# Fitting a minibinder to a MaoC family dehydratase

An exposed strand edge poses a chemical problem: its backbone can hydrogen-bond to water as readily as to another protein, so a binder must also suit the side chains around it. At this site on a MaoC family dehydratase, those are a mixture of charged, polar and hydrophobic groups. All structures here are predicted, and the binding outcomes are computed from them rather than measured.

Target sequence: MKTPRFDAVHVGDLLPGLVAGPITRHTLGVYAGASGDYNPLHIDADVARQAGMTDVIAHGMLSAAYLARVINRWVDQAALRHLGVRFVAITHLGDTVCCQAKVTGKFVQDEENRVELELTARNQAGQIKLTGSAVVALP

Starting minibinder, 67 residues: MRRFAPIESFSITRDKDGISVSFNFKRPKDSPDGGVVATFRFSASTPRARLALAALRELRSFFGDLV

A model of the two together, with the target as the first chain:
């Protein structure tokens, strides 16, 4: 994916999105190994049900990683100046994770051209699971 | 398994001197206390694409599993 120049970006622009999933037990098993997050809520359905859930739930950080990937497809990691993520709702087994990033601002800071992004991750029904913001440097 | 309050949000901020990763934890519903924030600094040369995960591993090392 080609990183645009600052002058070519406009407030309201959408970045190329990302659609991940559907989330499976295999997805969560692989992510647990990769992340080191072995919380039984993501692994053991009996534990999840005892905690009041219908089945295992996805790691919130998995969906945060999907949002970060939207940005990293657009700019190099070194260009990231800020990433903030809020966990709004649980992502469930079987969900698709639909990630969007929208340009919400442009400014200069530290003699560097920067773009502000609004981030959302939604399931297949449009329910918001994560919200966030990012600031990236552009040439 | 030790239980923390769930993570409400996190942020990563990068400047020329380094990288800060902060986690905000949900406070209990009825608690009058403010939330808890944990912040970790990393060198600007940290090569990992998943910096929040690296900070989470540091947090887990000190406090055990997160809920």
């Amino acid at each position: 994916m080609k990183t645009p120049r600052f002058d070519a970006v406009h407030v309201g622009d959408l970045l190329p999105g990302l659609v991940a999933g559907p989330i499976t037990r295999h997805t969560l098993g692989v992510y647990a190994g990769a992340s080191g997050d072995y919380n039984p809520l993501h692994i053991d359905a009996d534990v999840a049900r005892q905690a009041g859930m219908t089945d295992v739930i996805a790691h919130g950080m998995l969906s945060a990683a999907y949002l970060a990937r939207v940005i990293n497809r657009w700019v190099d990691q070194a260009a990231l100046r800020h990433l903030g993520v809020r966990f709004v709702a649980i992502t469930h087994l079987g969900d698709t994770v639909c990630c969007q990033a929208k340009v919400t601002g442009k400014f200069v800071q530290d003699e560097e051209n920067r773009v502000e992004l609004e981030l959302t991750a939604r399931n297949q029904a449009g329910q918001i699971k994560l919200t966030g913001s990012a600031v990236v440097a552009l040439p | 398994m030790r239980r923390f309050a769930p993570i409400e949000s996190f942020s990563i901020t990068r400047d020329k001197d380094g990288i800060s990763v902060s986690f905000n934890f949900k406070r209990p519903k009825d608690s009058p206390d403010g939330g808890v924030v944990a912040t970790f600094r990393f060198s600007a040369s940290t090569p990992r694409a998943r910096l929040a995960l690296a900070a989470l591993r540091e947090l887990r090392s000190f406090f055990g599993d997160l809920v």

The binder's first strand pairs with the target's edge, joining binder E8, F10, I12 and R14 to target F87, V85, L83 and R81, respectively. The binder's helix reaches target Q77 at one end and S35 and D37 farther along. Each variant is made from the running best and compared with it, and only variants with a predicted gain are carried forward.

## The paired strand and its surroundings

What does R14H/R60K do to the starting design?

Prediction: Binding is expected to stay about the same. Binder H14 keeps the backbone pairing with target R81 and removes a neighboring positive charge, but gives up arginine's contacts with target A78. Binder K60 loses the salt bridge to target D37 and only grazes G36, suggesting that the bridge is dispensable or its loss is offset.

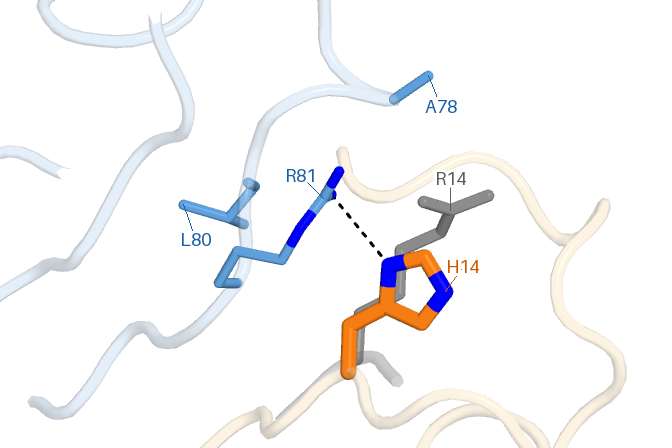
R14H beside target A78, L80 and R81, with the old side chain gray, the new one orange and target residues blue. Dashes in these pictures mark polar contacts in a single prediction; some don't hold up in repeat predictions, and the text doesn't count them.

How does F10Y/L51I/R60V fare?

Prediction: It is a far poorer predicted binder. Previously, binder F10 lay among target M61, A64, V85 and F87, binder R60 paired with target D37, and binder L51 had no lasting contact. The variant cannot be placed reliably on the target, so its contacts are unknown and no single edit can be blamed.

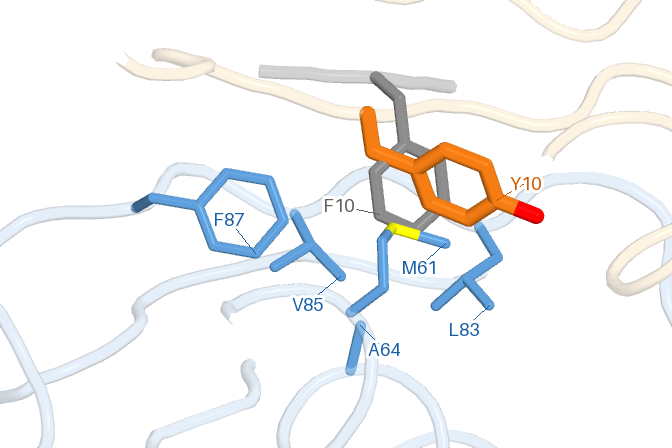
F10Y with target M61, A64, L83, V85 and F87.

What follows from P47L, in the loop before the binder's helix?

Prediction: Modelled affinity is essentially unchanged. Proline only brushes target Q77, and leucine finds no consistent partner, although binder R60 now rests against target G36. The extra hydrophobic bulk seems to go unused.

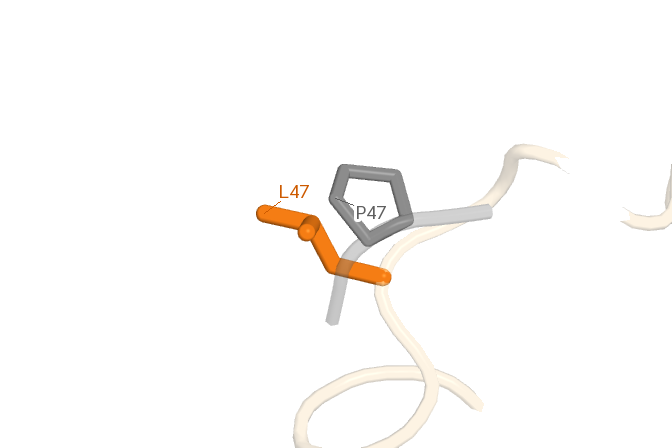
P47L, with no target residue close enough to be drawn.

What is the effect of I7M/S9W, at the entrance to the first strand?

Prediction: There is no clear predicted gain or loss. Binder residue 7 still lies against target F87 and binder residue 9 against target R86, while binder I12 loses its packing with target L83. Despite its size, tryptophan reaches no new partner.

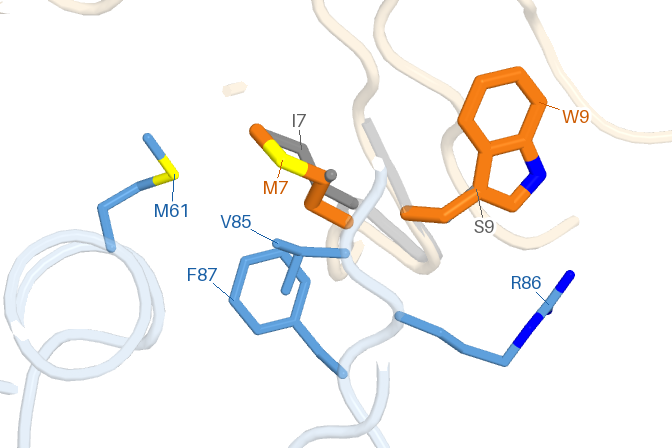
S9W and I7M near target M61, V85, R86 and F87.

How does exchanging arginines through R14Q/R57Y/R60Y affect the design?

Prediction: Computed binding holds level. Binder Q14 keeps the strand pairing and hydrogen-bonds to the backbone of target Q77 and L80 instead of A78. Neither tyrosine engages the target steadily, so the salt bridge to target D37 again disappears without a net penalty.

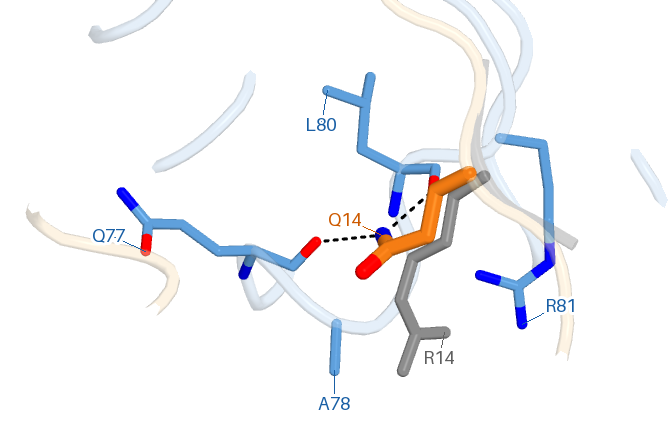
R14Q beside target Q77, A78, L80 and R81.

## The hydrophobic patch and the strand beside it

What happens with F10M/L53E?

Prediction: The pair is predicted to impair binding. It replaces the binder's aromatic ring beside target M61 and its leucine against target S35, and no dependable arrangement of the complex emerges. Flexible methionine may fill the ring's space poorly, or glutamate may resist leaving water, but the effects cannot be separated.

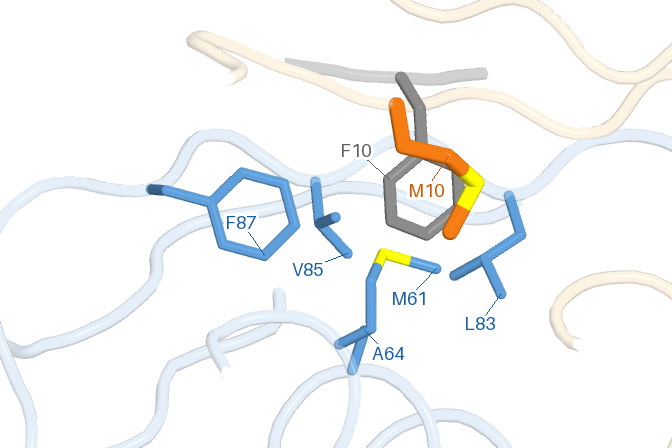
F10M among target M61, A64, L83, V85 and F87.

What does A52M, in the binder's helix, do by itself?

Prediction: Predicted affinity increases, and A52M joins the running best. Alanine scarcely reaches target M61, whereas methionine settles against it. The longer nonpolar side chain probably buries more of the patch that binder F10 also occupies. Because the edit comes alone, it can take the credit.

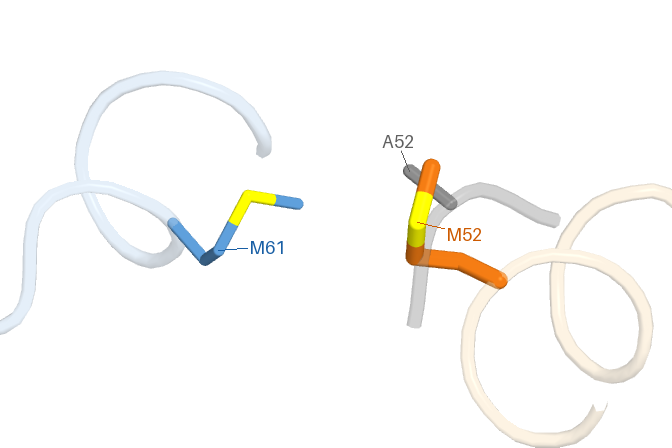
A52M next to target M61.

How do the aromatic edits E8F/R14Y compare with the running best?

Prediction: The variant is a comparable predicted binder. Binder F8 adds contact with target R86, and binder Y14 lies against target L80 as well as R81, with backbone pairing preserved at both positions. Binder R48 gains contacts with target A78 and L80 but approaches the positive charge of target R81. Added contacts evidently need not yield a net benefit.

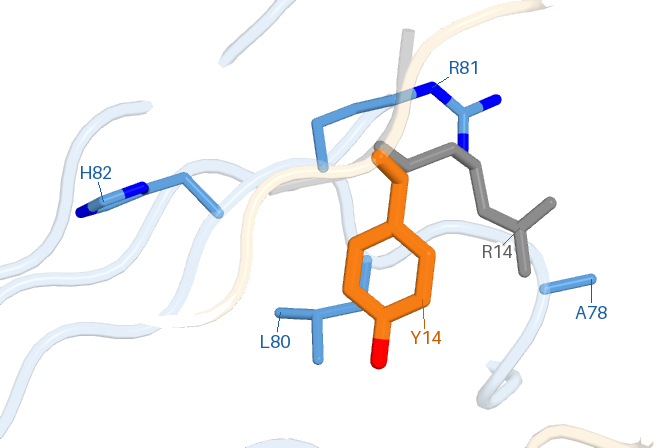
R14Y with target A78, L80, R81 and H82.

What does F10Y do on its own?

Prediction: The result is a predicted loss of binding. Tyrosine keeps phenylalanine's contacts with target M61, A64, V85 and F87, including the backbone hydrogen bond, so the contacts do not explain the decline. One plausible cause is the cost of placing a hydroxyl in nonpolar surroundings without a hydrogen-bond partner.

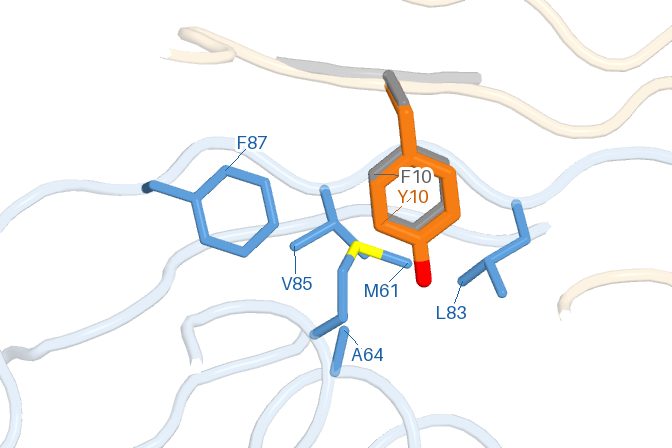
F10Y beside target M61, A64, L83, V85 and F87.

What is expected of F10N/M52R/L53K?

Prediction: Computed affinity decreases sharply. Binder F10 and M52 had covered target M61, with binder L53 skimming target S35, and the variant has no trustworthy placement. An amide and positive charges are probably ill suited to this largely nonpolar face, though their individual costs are unknown.

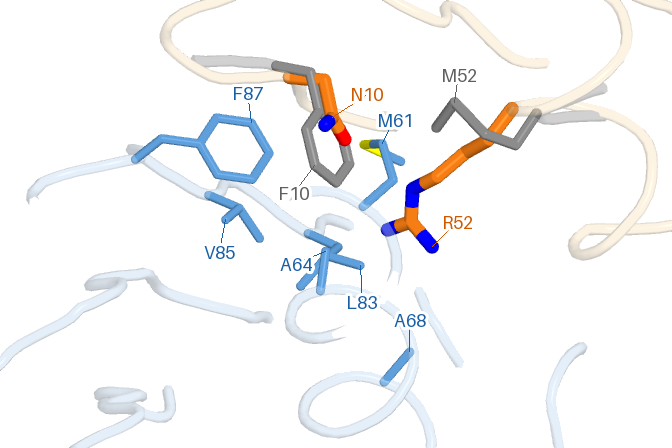
F10N and M52R laid onto the earlier design's pose, with target M61, A64, A68, L83, V85 and F87.

## The rim of the patch

How does the design respond to R2W/L53Y?

Prediction: Expected binding hardly moves. Binder Y53 makes fuller contact with target S35 than leucine did, while binder W2 loses arginine's glancing contact with target L41. Position 53 of the binder appears to have room for a ring without needing one.

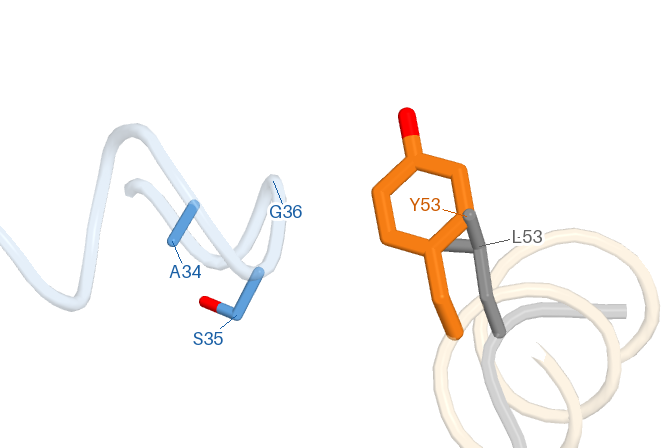
L53Y beside target A34, S35 and G36.

What comes of I7L/L56S/F62E?

Prediction: The combination is neutral for predicted binding. Binder L7 reaches target M61 as well as F87, binder S56 comes just within reach of target S35 and D37, and binder residue 62 stays out of contact. Binder F10, R14 and F23 also gain packing with target L83, A78 and M61, respectively. The contacts leave the lack of benefit unexplained.

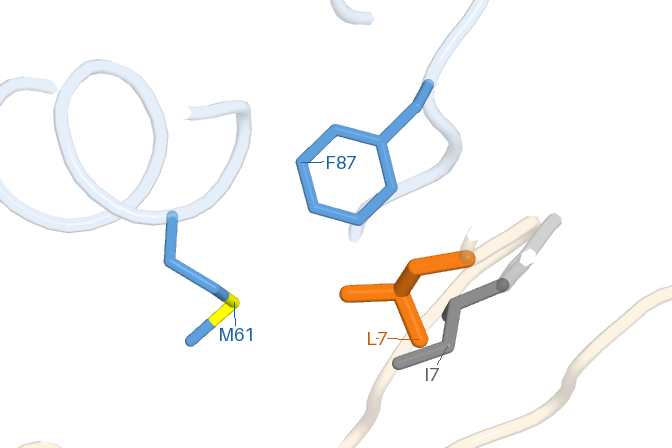
I7L with target M61 and F87.

## The helix ends and the neighboring strand

Where does E8K/T13V/R48H leave the design?

Prediction: Modelled binding remains much as it was. Binder K8 keeps its backbone pairing but brings positive charge near target R86, and binder V13 loses threonine's hydrogen bond to target H82. Binder H48 stays against target Q77 and adds a hydrogen bond to it through its own backbone. These changes may be small or may cancel.

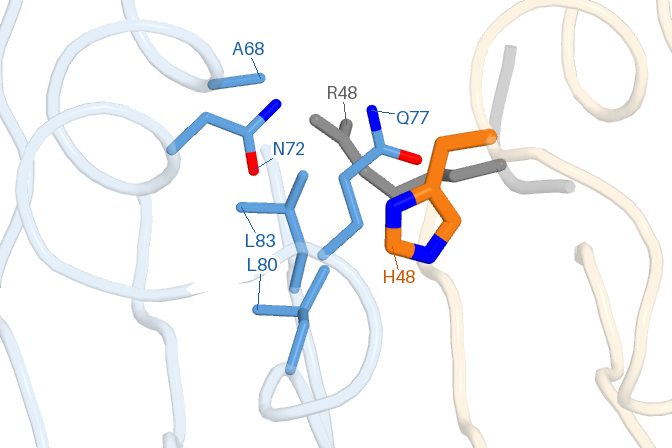
R48H among target A68, N72, Q77, L80 and L83.

What does P32R/S43P/R48I do?

Prediction: It is predicted to improve binding, and all three edits are carried forward. Binder I48 retains contact with target Q77, bonds to it through the binder backbone and also meets target L80. Binder M52 gains target A64 and A65, and binder R14 bonds to the backbone of target L80. Compact, nonpolar isoleucine may seat the helix more snugly. Binder loop residues 32 and 43 have no consistent target contact, but could contribute through the fold.

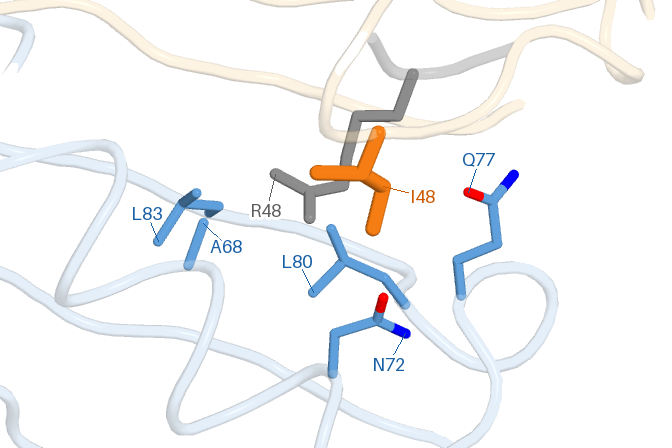
R48I among target A68, N72, Q77, L80 and L83.

How does P47T/R60N, toward opposite ends of the helix, turn out?

Prediction: This better predicted binder becomes the running best. Binder T47 rests on target Q77, which proline only brushed. Binder N60 touches target G36 and hydrogen-bonds to its backbone, just as arginine did. Binder M52 trades target M61 for A68, binder L56 gains target S35, and binder I48 loses its backbone bond to target Q77. The pattern suggests a shift of the helix, attributable to either edit or both.

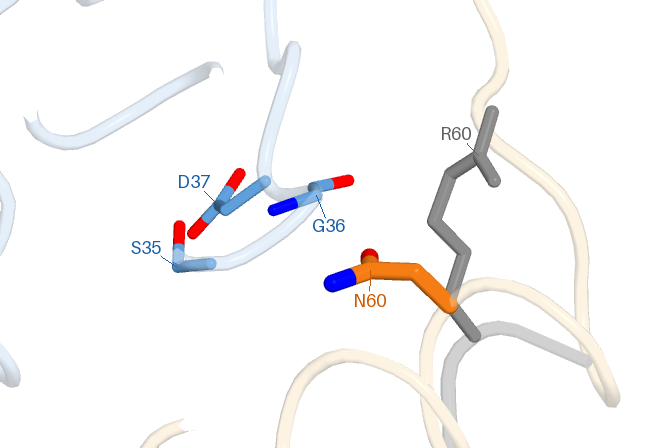
R60N beside target S35, G36 and D37.

What is the consequence of I48P alone?

Prediction: Predicted affinity decreases. Proline keeps contact with target Q77 but loses L80, and binder M52 parts from target A68. A new hydrogen bond from binder N60 to the backbone of target S35 does not compensate. Proline's shorter reach or constrained backbone probably changes how the helix sits.

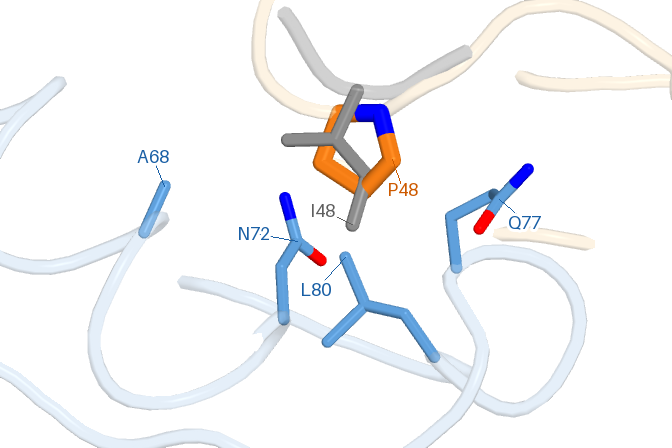
I48P with target A68, N72, Q77 and L80.

How does E8Q/R14S, on the adjoining strand, compare?

Prediction: These edits are predicted to impair binding. Both positions keep their backbone pairing, but binder S14 lacks arginine's contact with target A78. Binder T13 also loses its bond to target H82, and binder M52 its contact with target A68. Since histidine, glutamine and tyrosine were tolerated at binder position 14 in earlier combinations, serine may be too small, although E8Q could share the blame.

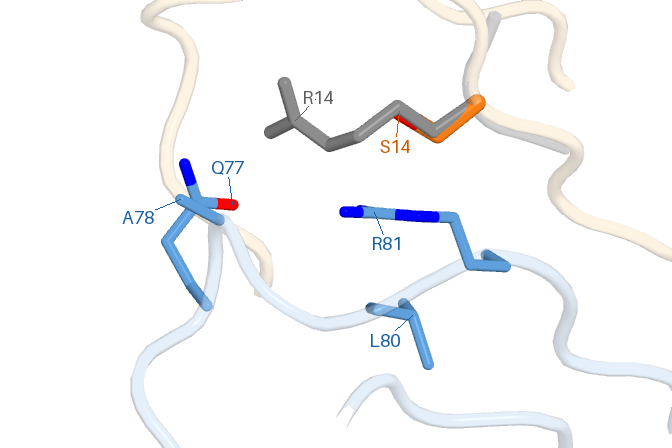
R14S near target Q77, A78, L80 and R81.

## Between target S35 and M61

What happens when I7M/L56S is applied to the running best?

Prediction: There is a predicted gain in binding, and both edits are kept. Binder M7 touches target M61 as well as F87. Binder S56 gives up leucine's contact with target M61 but stays against target S35 and hydrogen-bonds to its backbone. Binder N60 gains target D37 while losing its bond to G36, and binder F10 loses target A64. Each edit appeared earlier in a neutral variant, so the benefit may depend on their pairing or on the intervening changes.

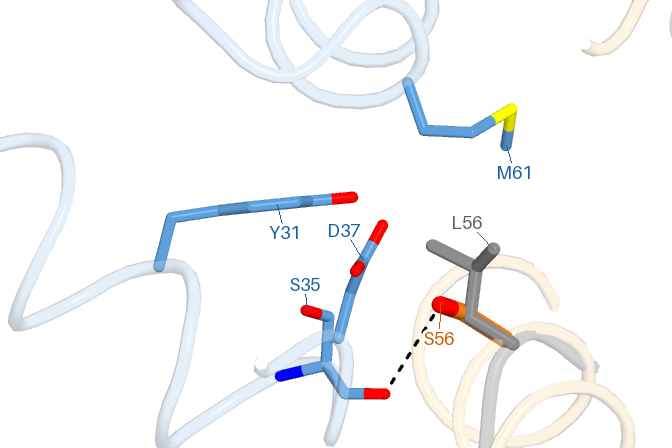
L56S with target Y31, S35, D37 and M61.

## The whole interface

The overall best carries I7M/P32R/S43P/P47T/R48I/A52M/L56S/R60N. It is a far better predicted binder than the starting design, and its interface is modelled with confidence.

Final sequence: MRRFAPMESFSITRDKDGISVSFNFKRPKDSRDGGVVATFRFPASTTIARLMLAASRELNSFFGDLV

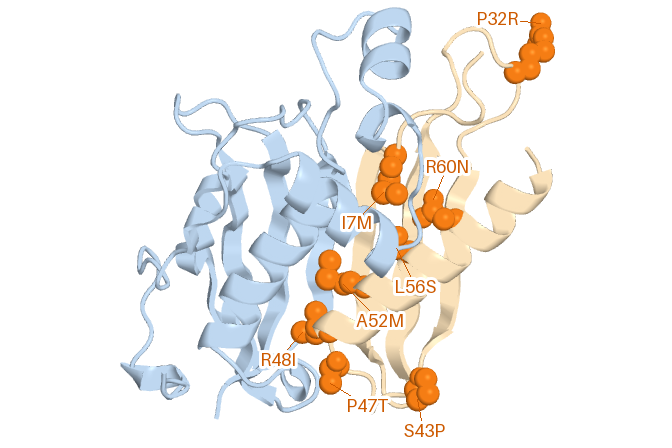
The final complex, with the target pale blue, the binder pale orange and side chains that differ from the start as orange spheres.

The predictions favor a binder strand paired with the target edge from R81 to F87, beside a nonpolar cover for target M61. Binder F10 is central to that cover, joined by M7 and F23. Binder positions 8, 9 and 14 accept more varied chemistry, although 14 may need something larger than serine.

On the binder's helix, the predictions favor methionine at 52, facing target A64, A65 and A68, and a nonpolar side chain such as isoleucine at 48, reaching target L80. Binder L53 and R57 lie along the target surface around A34 and S35. Small polar residues appear to suit binder position 47, beside target Q77, and binder positions 56 and 60, along target S35 to D37, though that evidence comes from combined edits.

The predictions argue against tyrosine at binder position 10, proline at 48, and combinations that remove the F10 ring while putting charge at 52 or 53. They show no clear reward for adding aromatic bulk around the rim.